The site on this target, a cyanobacterial Crp/Fnr family transcriptional regulator, posed a mixed chemical problem. Its helices and connecting loop placed methionine, leucine and isoleucine among arginines and a lysine, so a binder had to cover greasy surface while living beside positive charge. The binder was a nanobody, numbered here sequentially along its chain, with binding loops CDR1 to CDR3. All structures and binding effects were computed with a model rather than measured.

Target sequence: MTVSSANVPAIAIEAIVQRIFAFRQITPLDRRLLKSAMLSANRLNEKDRCQINRVHQGIQDGLILVVE

Starting nanobody: QVQLVESGGGSVQAGGSLRLSCAASGKTFSIKSVGWFRQAPGKEREGVAALLTGFGFDYYADSVKGRFTVSLDNAKNTVYLQMNSLKPEDTALYYCAAAVRIRGRVLSPSSYDYWGQGTQVTVSA

The predicted pose of the binder on its target:
């Protein structure tokens, strides 16, 4: 089971990030899921960290709209 | 290169309040996360609060939830830590830290690139 915790967050985050970039929007559910992932020790692999940083940059650059 | 300067530390009686400031300068546009950490004598440095600046996510250690609030003033490039209902166990040297990449584990010192010199908070009974 040690491998399963890393796989589950990785799959969920990638799907969330793909939707965010496809629609150029981040929803309240997306925000809750991403927020919780930042506390999880060793639950973010390198690919997920890269994707989260891309989303953060997109928000700062005005390319991604934060939907309330 | 990012420079961080903390201020606002001091002595206060239990139940009191203090507001710490962390003024950032340099390449501040690159900052994605700011964290507040503290270290009491004989203890390891521990995360207190953090803010992901673009997302607006705030995080707190369980020991400070409901008492401490982190906030950002973009116009001043300054992050604040409002500390209410202070207890003697909050006595520590408080540090501001910044990261230019989000690495997860936002309350871990290892996730941060730049560090201030610290400001002392002393809470007497």
């Amino acid at each position: 089971m040690t491998v399963s915790s890393a796989n589950v967050p990785a799959i969920a985050i990638e799907a969330i990030v793909q939707r965010i970039f496809a629609f150029r929007q981040i929803t309240p559910l997306d925000r809750r899921l991403l927020k919780s992932a930042m506390l999880s020790a060793n639950r973010l692999n390198e690919k997920d960290r890269c994707q989260i940083n891309r989303v953060h940059q997109g928000i700062q650059d005005g390319l991604i709209l934060v939907v309330e | 290169q990012v420079q961080l300067v903390e201020s606002g530390g001091g002595s206060v009686q239990a139940g009191g309040s203090l507001r710490l400031s962390c003024a950032a300068s340099g390449k501040t546009f690159s900052i994605k996360s700011v964290g507040w950490f503290r270290q009491a004598p004989g203890k390891e440095r521990e995360g207190v609060a953090a803010l992901l600046t673009g997302f607006g996510f705030d995080y707190y250690a369980d020991s400070v939830k409901g008492r401490f609030t982190v906030s950002l003033d973009n116009a001043k490039n300054t992050v604040y830590l409002q500390m209410n209902s202070l207890k003697p166990e909050d006595t520590a040297l408080y540090y501001c830290a910044a990261a230019v990449r989000i690495r997860g584990r936002v309350l871990s010192p290892s996730s941060y690139d730049y560090w201030g010199q610290g400001t002392q908070v002393t809470v007497s009974a």

Each candidate was built from, and compared with, the parent sequence, meaning the best design up to that point.

When introduced into this binder, serine in place of Gly54 (CDR2) and leucine in place of Ile102 (CDR3) were predicted to impair binding. The glycine backbone had hydrogen-bonded to target His56, and the isoleucine had rested on target Ile52 and His56. No reliable complex emerged, leaving the cause unresolved.

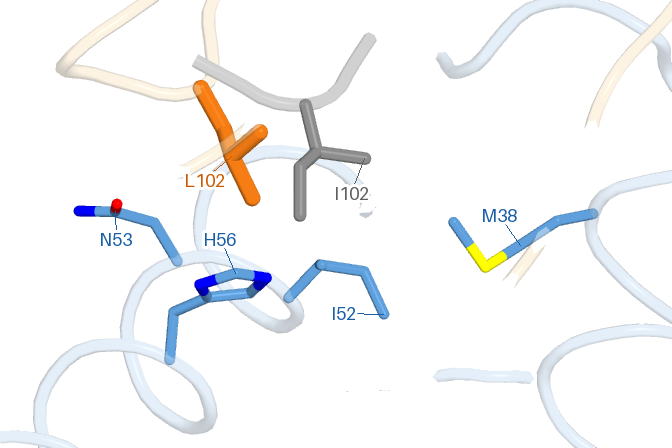
Leucine in place of Ile102 near target Ile52 and His56, with the old side chain gray, the new one orange and target residues blue. Each close-up shows one of several predicted models, with close polar atoms joined by dashes; the description keeps to bonds found in a majority of the models.

Per the model, leucine in place of both Lys32 (CDR1) and Phe57 (CDR2) probably impaired recognition. Lys32 had hydrogen-bonded to target His56 and Gln57, while Phe57 had lain against target Arg31, Leu34 and Lys35. The model could not place this candidate with confidence.

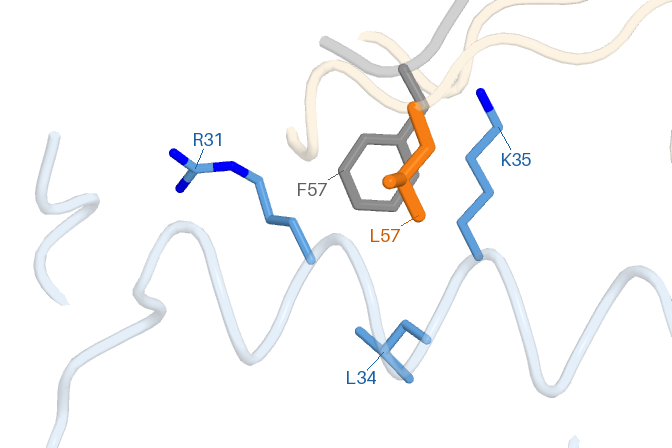
Leucine in place of Phe57, with target Arg31, Leu34 and Lys35.

Swapping in glycine for Ala99 and phenylalanine for Ile102, both in CDR3, gave a stronger predicted binder. Position 99 made no steady contact either way. The ring kept target Ile52 and His56 and also reached Met38, plausibly covering more hydrophobic surface, while binder Arg103 gained a backbone hydrogen bond to target Leu44. Both substitutions were carried forward, their contributions unseparated.

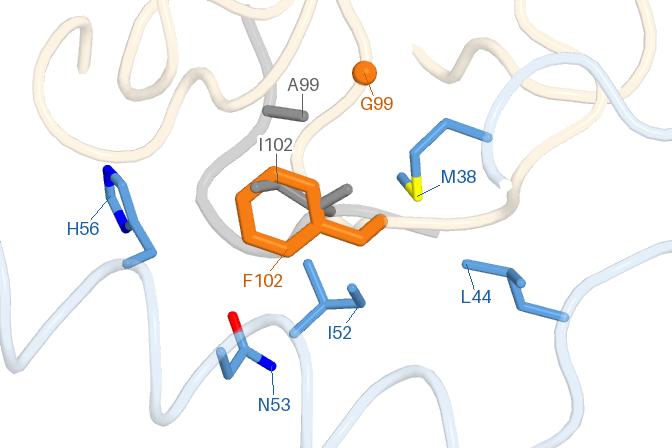
Phenylalanine in place of Ile102 and glycine in place of Ala99, with target Met38, Ile52 and His56.

With arginine in place of Lys32, predicted binding fell far below that of the parent sequence. The lysine had by now only grazed target Asn53 and His56, whereas arginine hydrogen-bonded to Asn53 and Gln57. However, the binder shifted, and its Phe55 and Tyr59 lost hydrogen bonds to target Arg31 and Lys35. The local gain apparently cost more elsewhere.

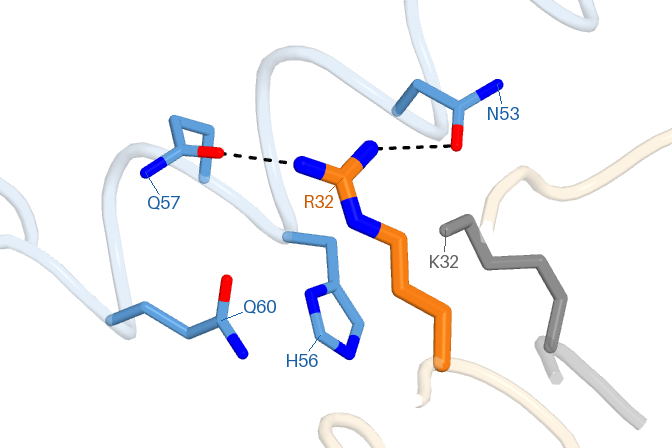
Arginine in place of Lys32, with target Asn53, His56 and Gln57.

Given tryptophan in place of Ser110 (CDR3), the model expected greatly diminished binding. The serine backbone had hydrogen-bonded to target Arg43. No dependable arrangement was found, perhaps because the bulky indole did not fit there.

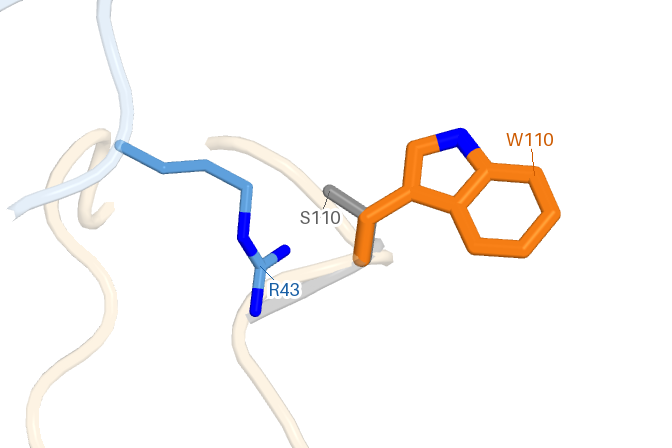
Tryptophan in place of Ser110, overlaid on the earlier pose beside target Arg43.

In our computational screen, alanine in place of Arg105 (CDR3) was predicted to strengthen binding. The arginine had touched target Ala41 and Asn42 but held its charge close to Arg43. Alanine kept the backbone hydrogen bonds to target Met38 and Ser40 and still touched Arg43, so relief of repulsion was the likely benefit. It joined the parent sequence.

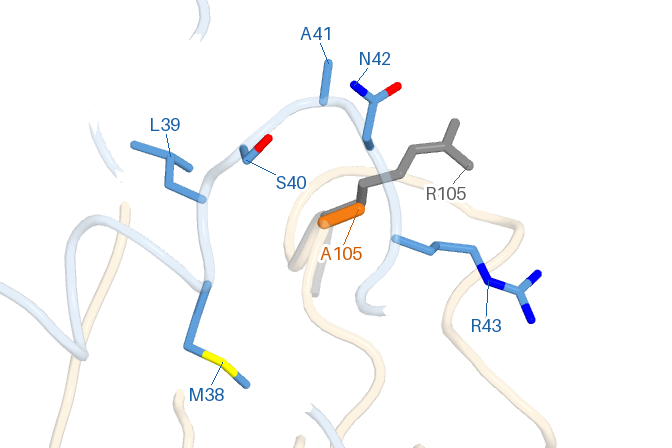
Alanine in place of Arg105, with target Met38, Ser40 and Arg43.

When introduced, arginine in place of Phe102 was predicted to impair binding severely. The ring had sat against target Met38, Ile52, Asn53 and His56. A charge probably suited this partly greasy patch poorly, and no credible complex formed in the model.

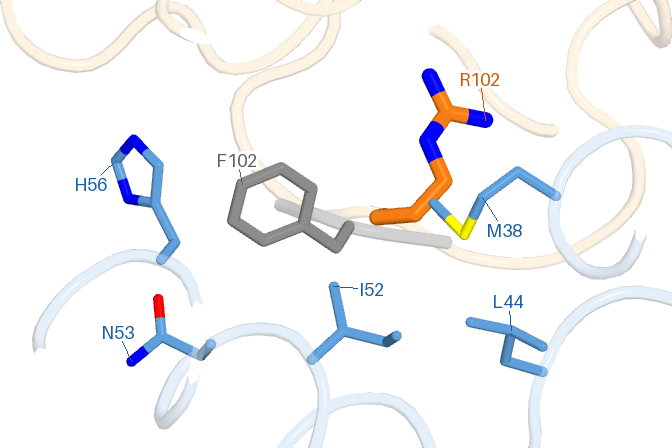
Arginine in place of Phe102, overlaid on the earlier pose near target Met38, Ile52 and His56.

Per the model, arginine in place of Asp58 (CDR2) with leucine in place of Gly104 (CDR3) probably damaged recognition badly. Asp58 had formed a salt bridge with target Lys35, and Gly104 had brushed target Met38 and Leu44. Charge reversal and crowding were both plausible causes, but the placement was too uncertain to interpret.

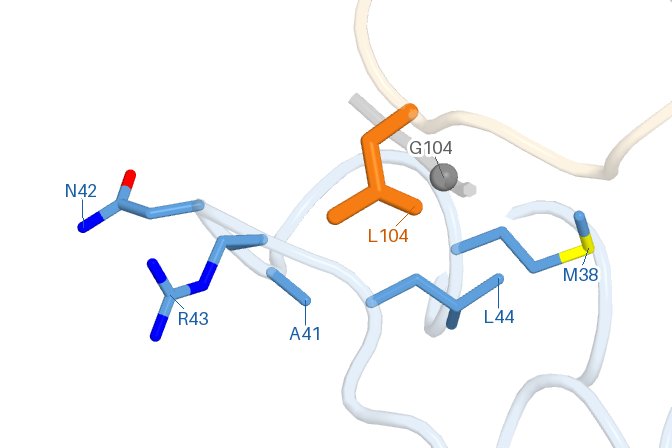
Leucine in place of Gly104, with target Met38, Arg43 and Leu44.

Swapping in histidine for Phe102 left a much weaker predicted binder. The nanobody docked differently, with histidine abandoning target Met38 and Ile52 for Val66 and a hydrogen bond to Glu68. A smaller, more polar ring seemed unable to hold the original patch.

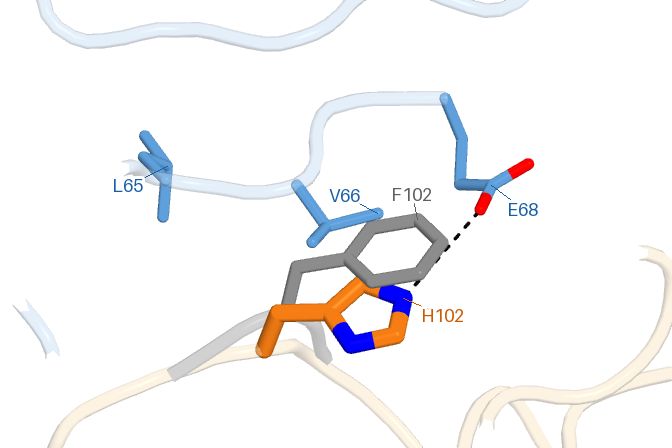
Histidine in place of Phe102 near target Val66 and Glu68, with the old binder overlaid on the new pose.

With proline in place of Phe55 (CDR2) and tryptophan in place of Gly104, predicted binding dropped far below the parent's. Phe55 had nestled among target Ile52, Val55, His56 and Ile59. The pair removed that ring and added bulk where glycine had skimmed the target, and no trustworthy pose remained.

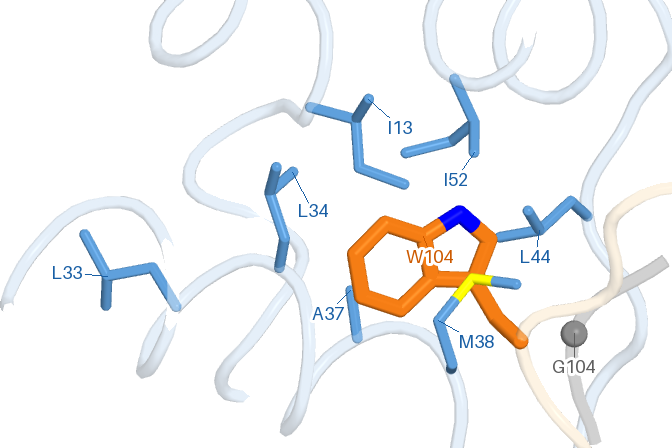
Tryptophan in place of Gly104, overlaid on the earlier pose near target Leu34, Met38 and Leu44.

Given valine in place of Tyr59 (CDR2) and phenylalanine in place of Ser110, the model expected diminished binding. Tyrosine had touched target Lys35 and Leu39 and hydrogen-bonded to the Lys35 backbone; the shorter valine reached only Leu39. Position 110 also lost its bond to target Arg43, so either change could have mattered.

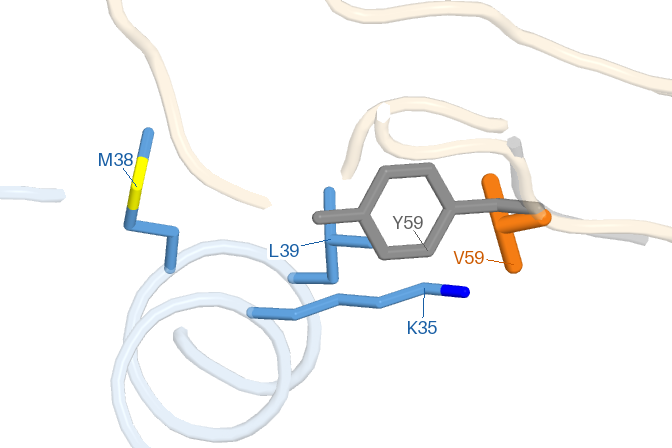
Valine in place of Tyr59, with target Lys35, Met38 and Leu39.

In our screen, leucine in place of both Phe102 and Gly104 was predicted to weaken binding sharply. Leu102 kept target Met38 and Ile52 but lost Asn53 and His56. Leu104 pressed against target Met38, Arg43 and Leu44, yet this added contact evidently did not compensate.

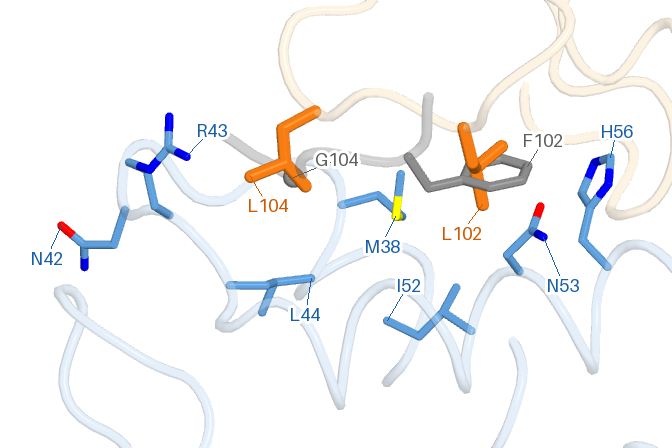
Leucine in place of Phe102 and Gly104, with target Met38, Leu44, Ile52 and His56.

When introduced together, leucine in place of Phe57 and lysine in place of Arg103 (CDR3) were predicted to impair binding. Leucine kept target Arg31 and Lys35 but missed Leu34. Lysine retained the positive charge, lost the backbone bond to target Leu44 and only grazed Arg49. Neighboring CDR3 backbone bonds disappeared too.

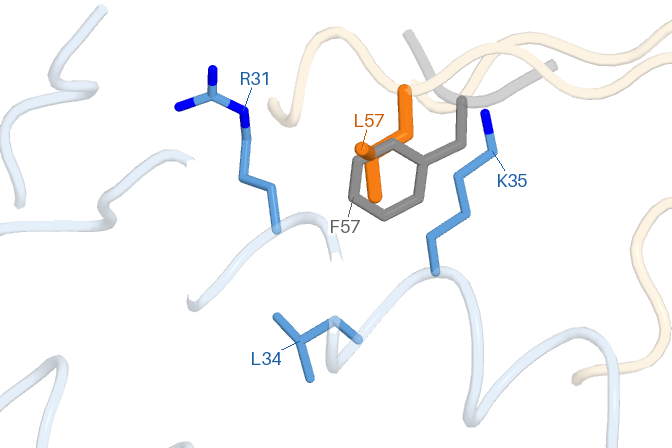
Leucine in place of Phe57, with target Arg31, Leu34 and Lys35.

Per the model, proline in place of Thr53 (CDR2) with leucine in place of Arg103 probably enhanced recognition. Neither residue at position 53 touched the target steadily. Arg103 had put a like charge near target Arg43, whereas leucine lay against Arg43 and Arg49 and preserved the bond to Leu44. Reduced repulsion was plausible, although proline may have helped by stiffening its loop. Both entered the parent sequence.

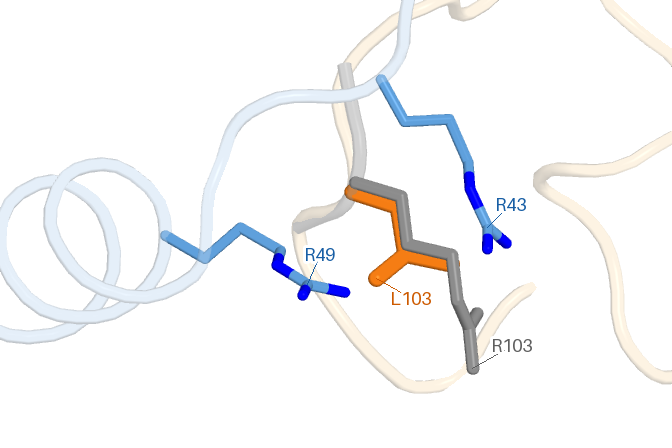
Leucine in place of Arg103, with target Arg43 and Arg49.

Swapping in tyrosine for Phe102 and glycine for Ala105 left predicted binding about the same. Tyrosine kept the ring's contacts and added a hydrogen bond to target His56. Glycine bonded to the backbone of target Met38 and Ser40 but lost contact with Arg43. Gains and losses may have canceled, and the parent sequence stood.

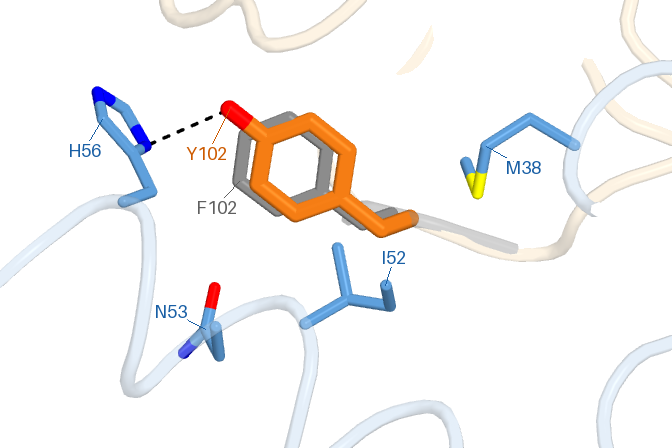
Tyrosine in place of Phe102, with target Met38, Ile52 and His56.

With glutamine in place of Phe57 and aspartate in place of Tyr59, predicted binding was far poorer than the parent's. The two rings had covered target Arg31, Leu34, Lys35 and Leu39. The model found no convincing complex, suggesting that polar groups could not replace this packing, even with a negative charge offered to the lysine.

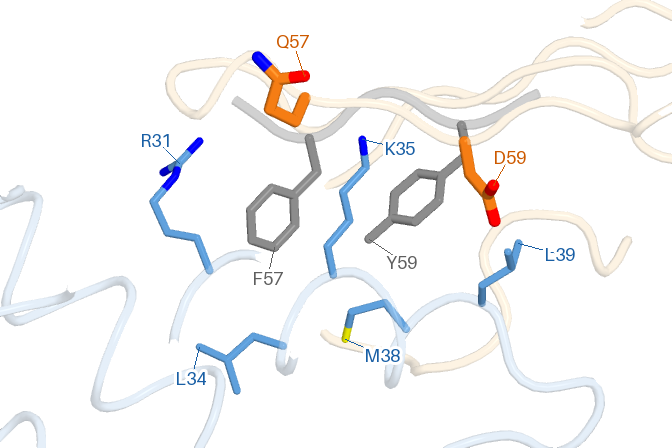
Glutamine in place of Phe57 and aspartate in place of Tyr59, overlaid on the earlier pose near target Leu34, Lys35 and Leu39.

Given threonine in place of Ser33 (CDR1) and isoleucine in place of Phe102, the model expected diminished binding. Position 33 made no steady contact before or after, and isoleucine touched target Met38, Ile52 and His56 just as the ring had. Binder Val106 lost target Leu39, but the contacts did not clearly explain the decline.

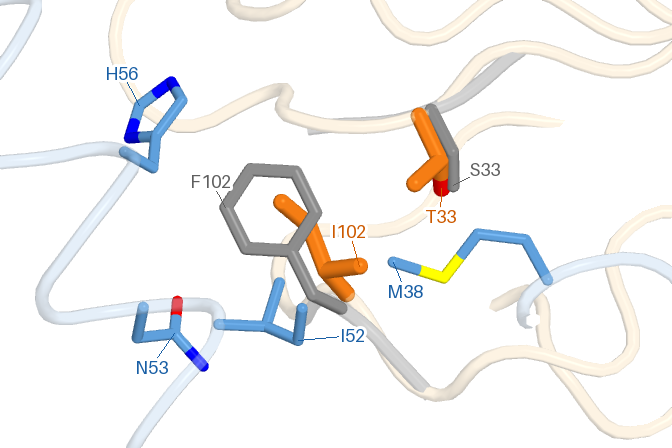
Isoleucine in place of Phe102 and threonine in place of Ser33, with target Met38, Ile52 and His56.

The best design therefore carried Pro53, Gly99, Phe102, Leu103 and Ala105. Its interface was modelled confidently, and its predicted binding far exceeded that of the starting nanobody.

Final nanobody: QVQLVESGGGSVQAGGSLRLSCAASGKTFSIKSVGWFRQAPGKEREGVAALLPGFGFDYYADSVKGRFTVSLDNAKNTVYLQMNSLKPEDTALYYCAAGVRFLGAVLSPSSYDYWGQGTQVTVSA

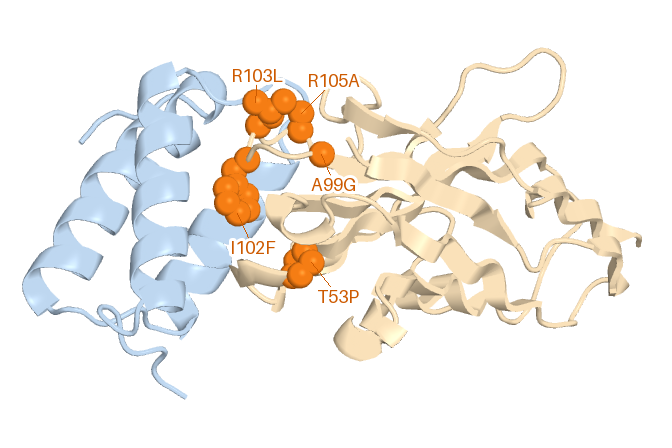
The final complex, with the target pale blue, the binder pale orange and side chains that differ from the start as orange spheres.

The predictions favored aromatic side chains against the target's helices: binder Phe55 by target Ile52 and Ile59, Phe57 and Tyr59 along the stretch from Arg31 to Leu39, and phenylalanine, or perhaps tyrosine, at 102 over Met38, Ile52 and His56. Binder Asp58 supplied a counter-charge for target Lys35. Near target Arg43, they favored uncharged residues, leucine at 103 and a small one at 105, with CDR3 backbone bonds to target Met38, Arg43 and Leu44 intact. They disfavored arginine or histidine at binder position 102, arginine at 32 or 105, and bulk at 110 or 104. The evidence at 104, like that for the CDR2 residues, came only from paired substitutions.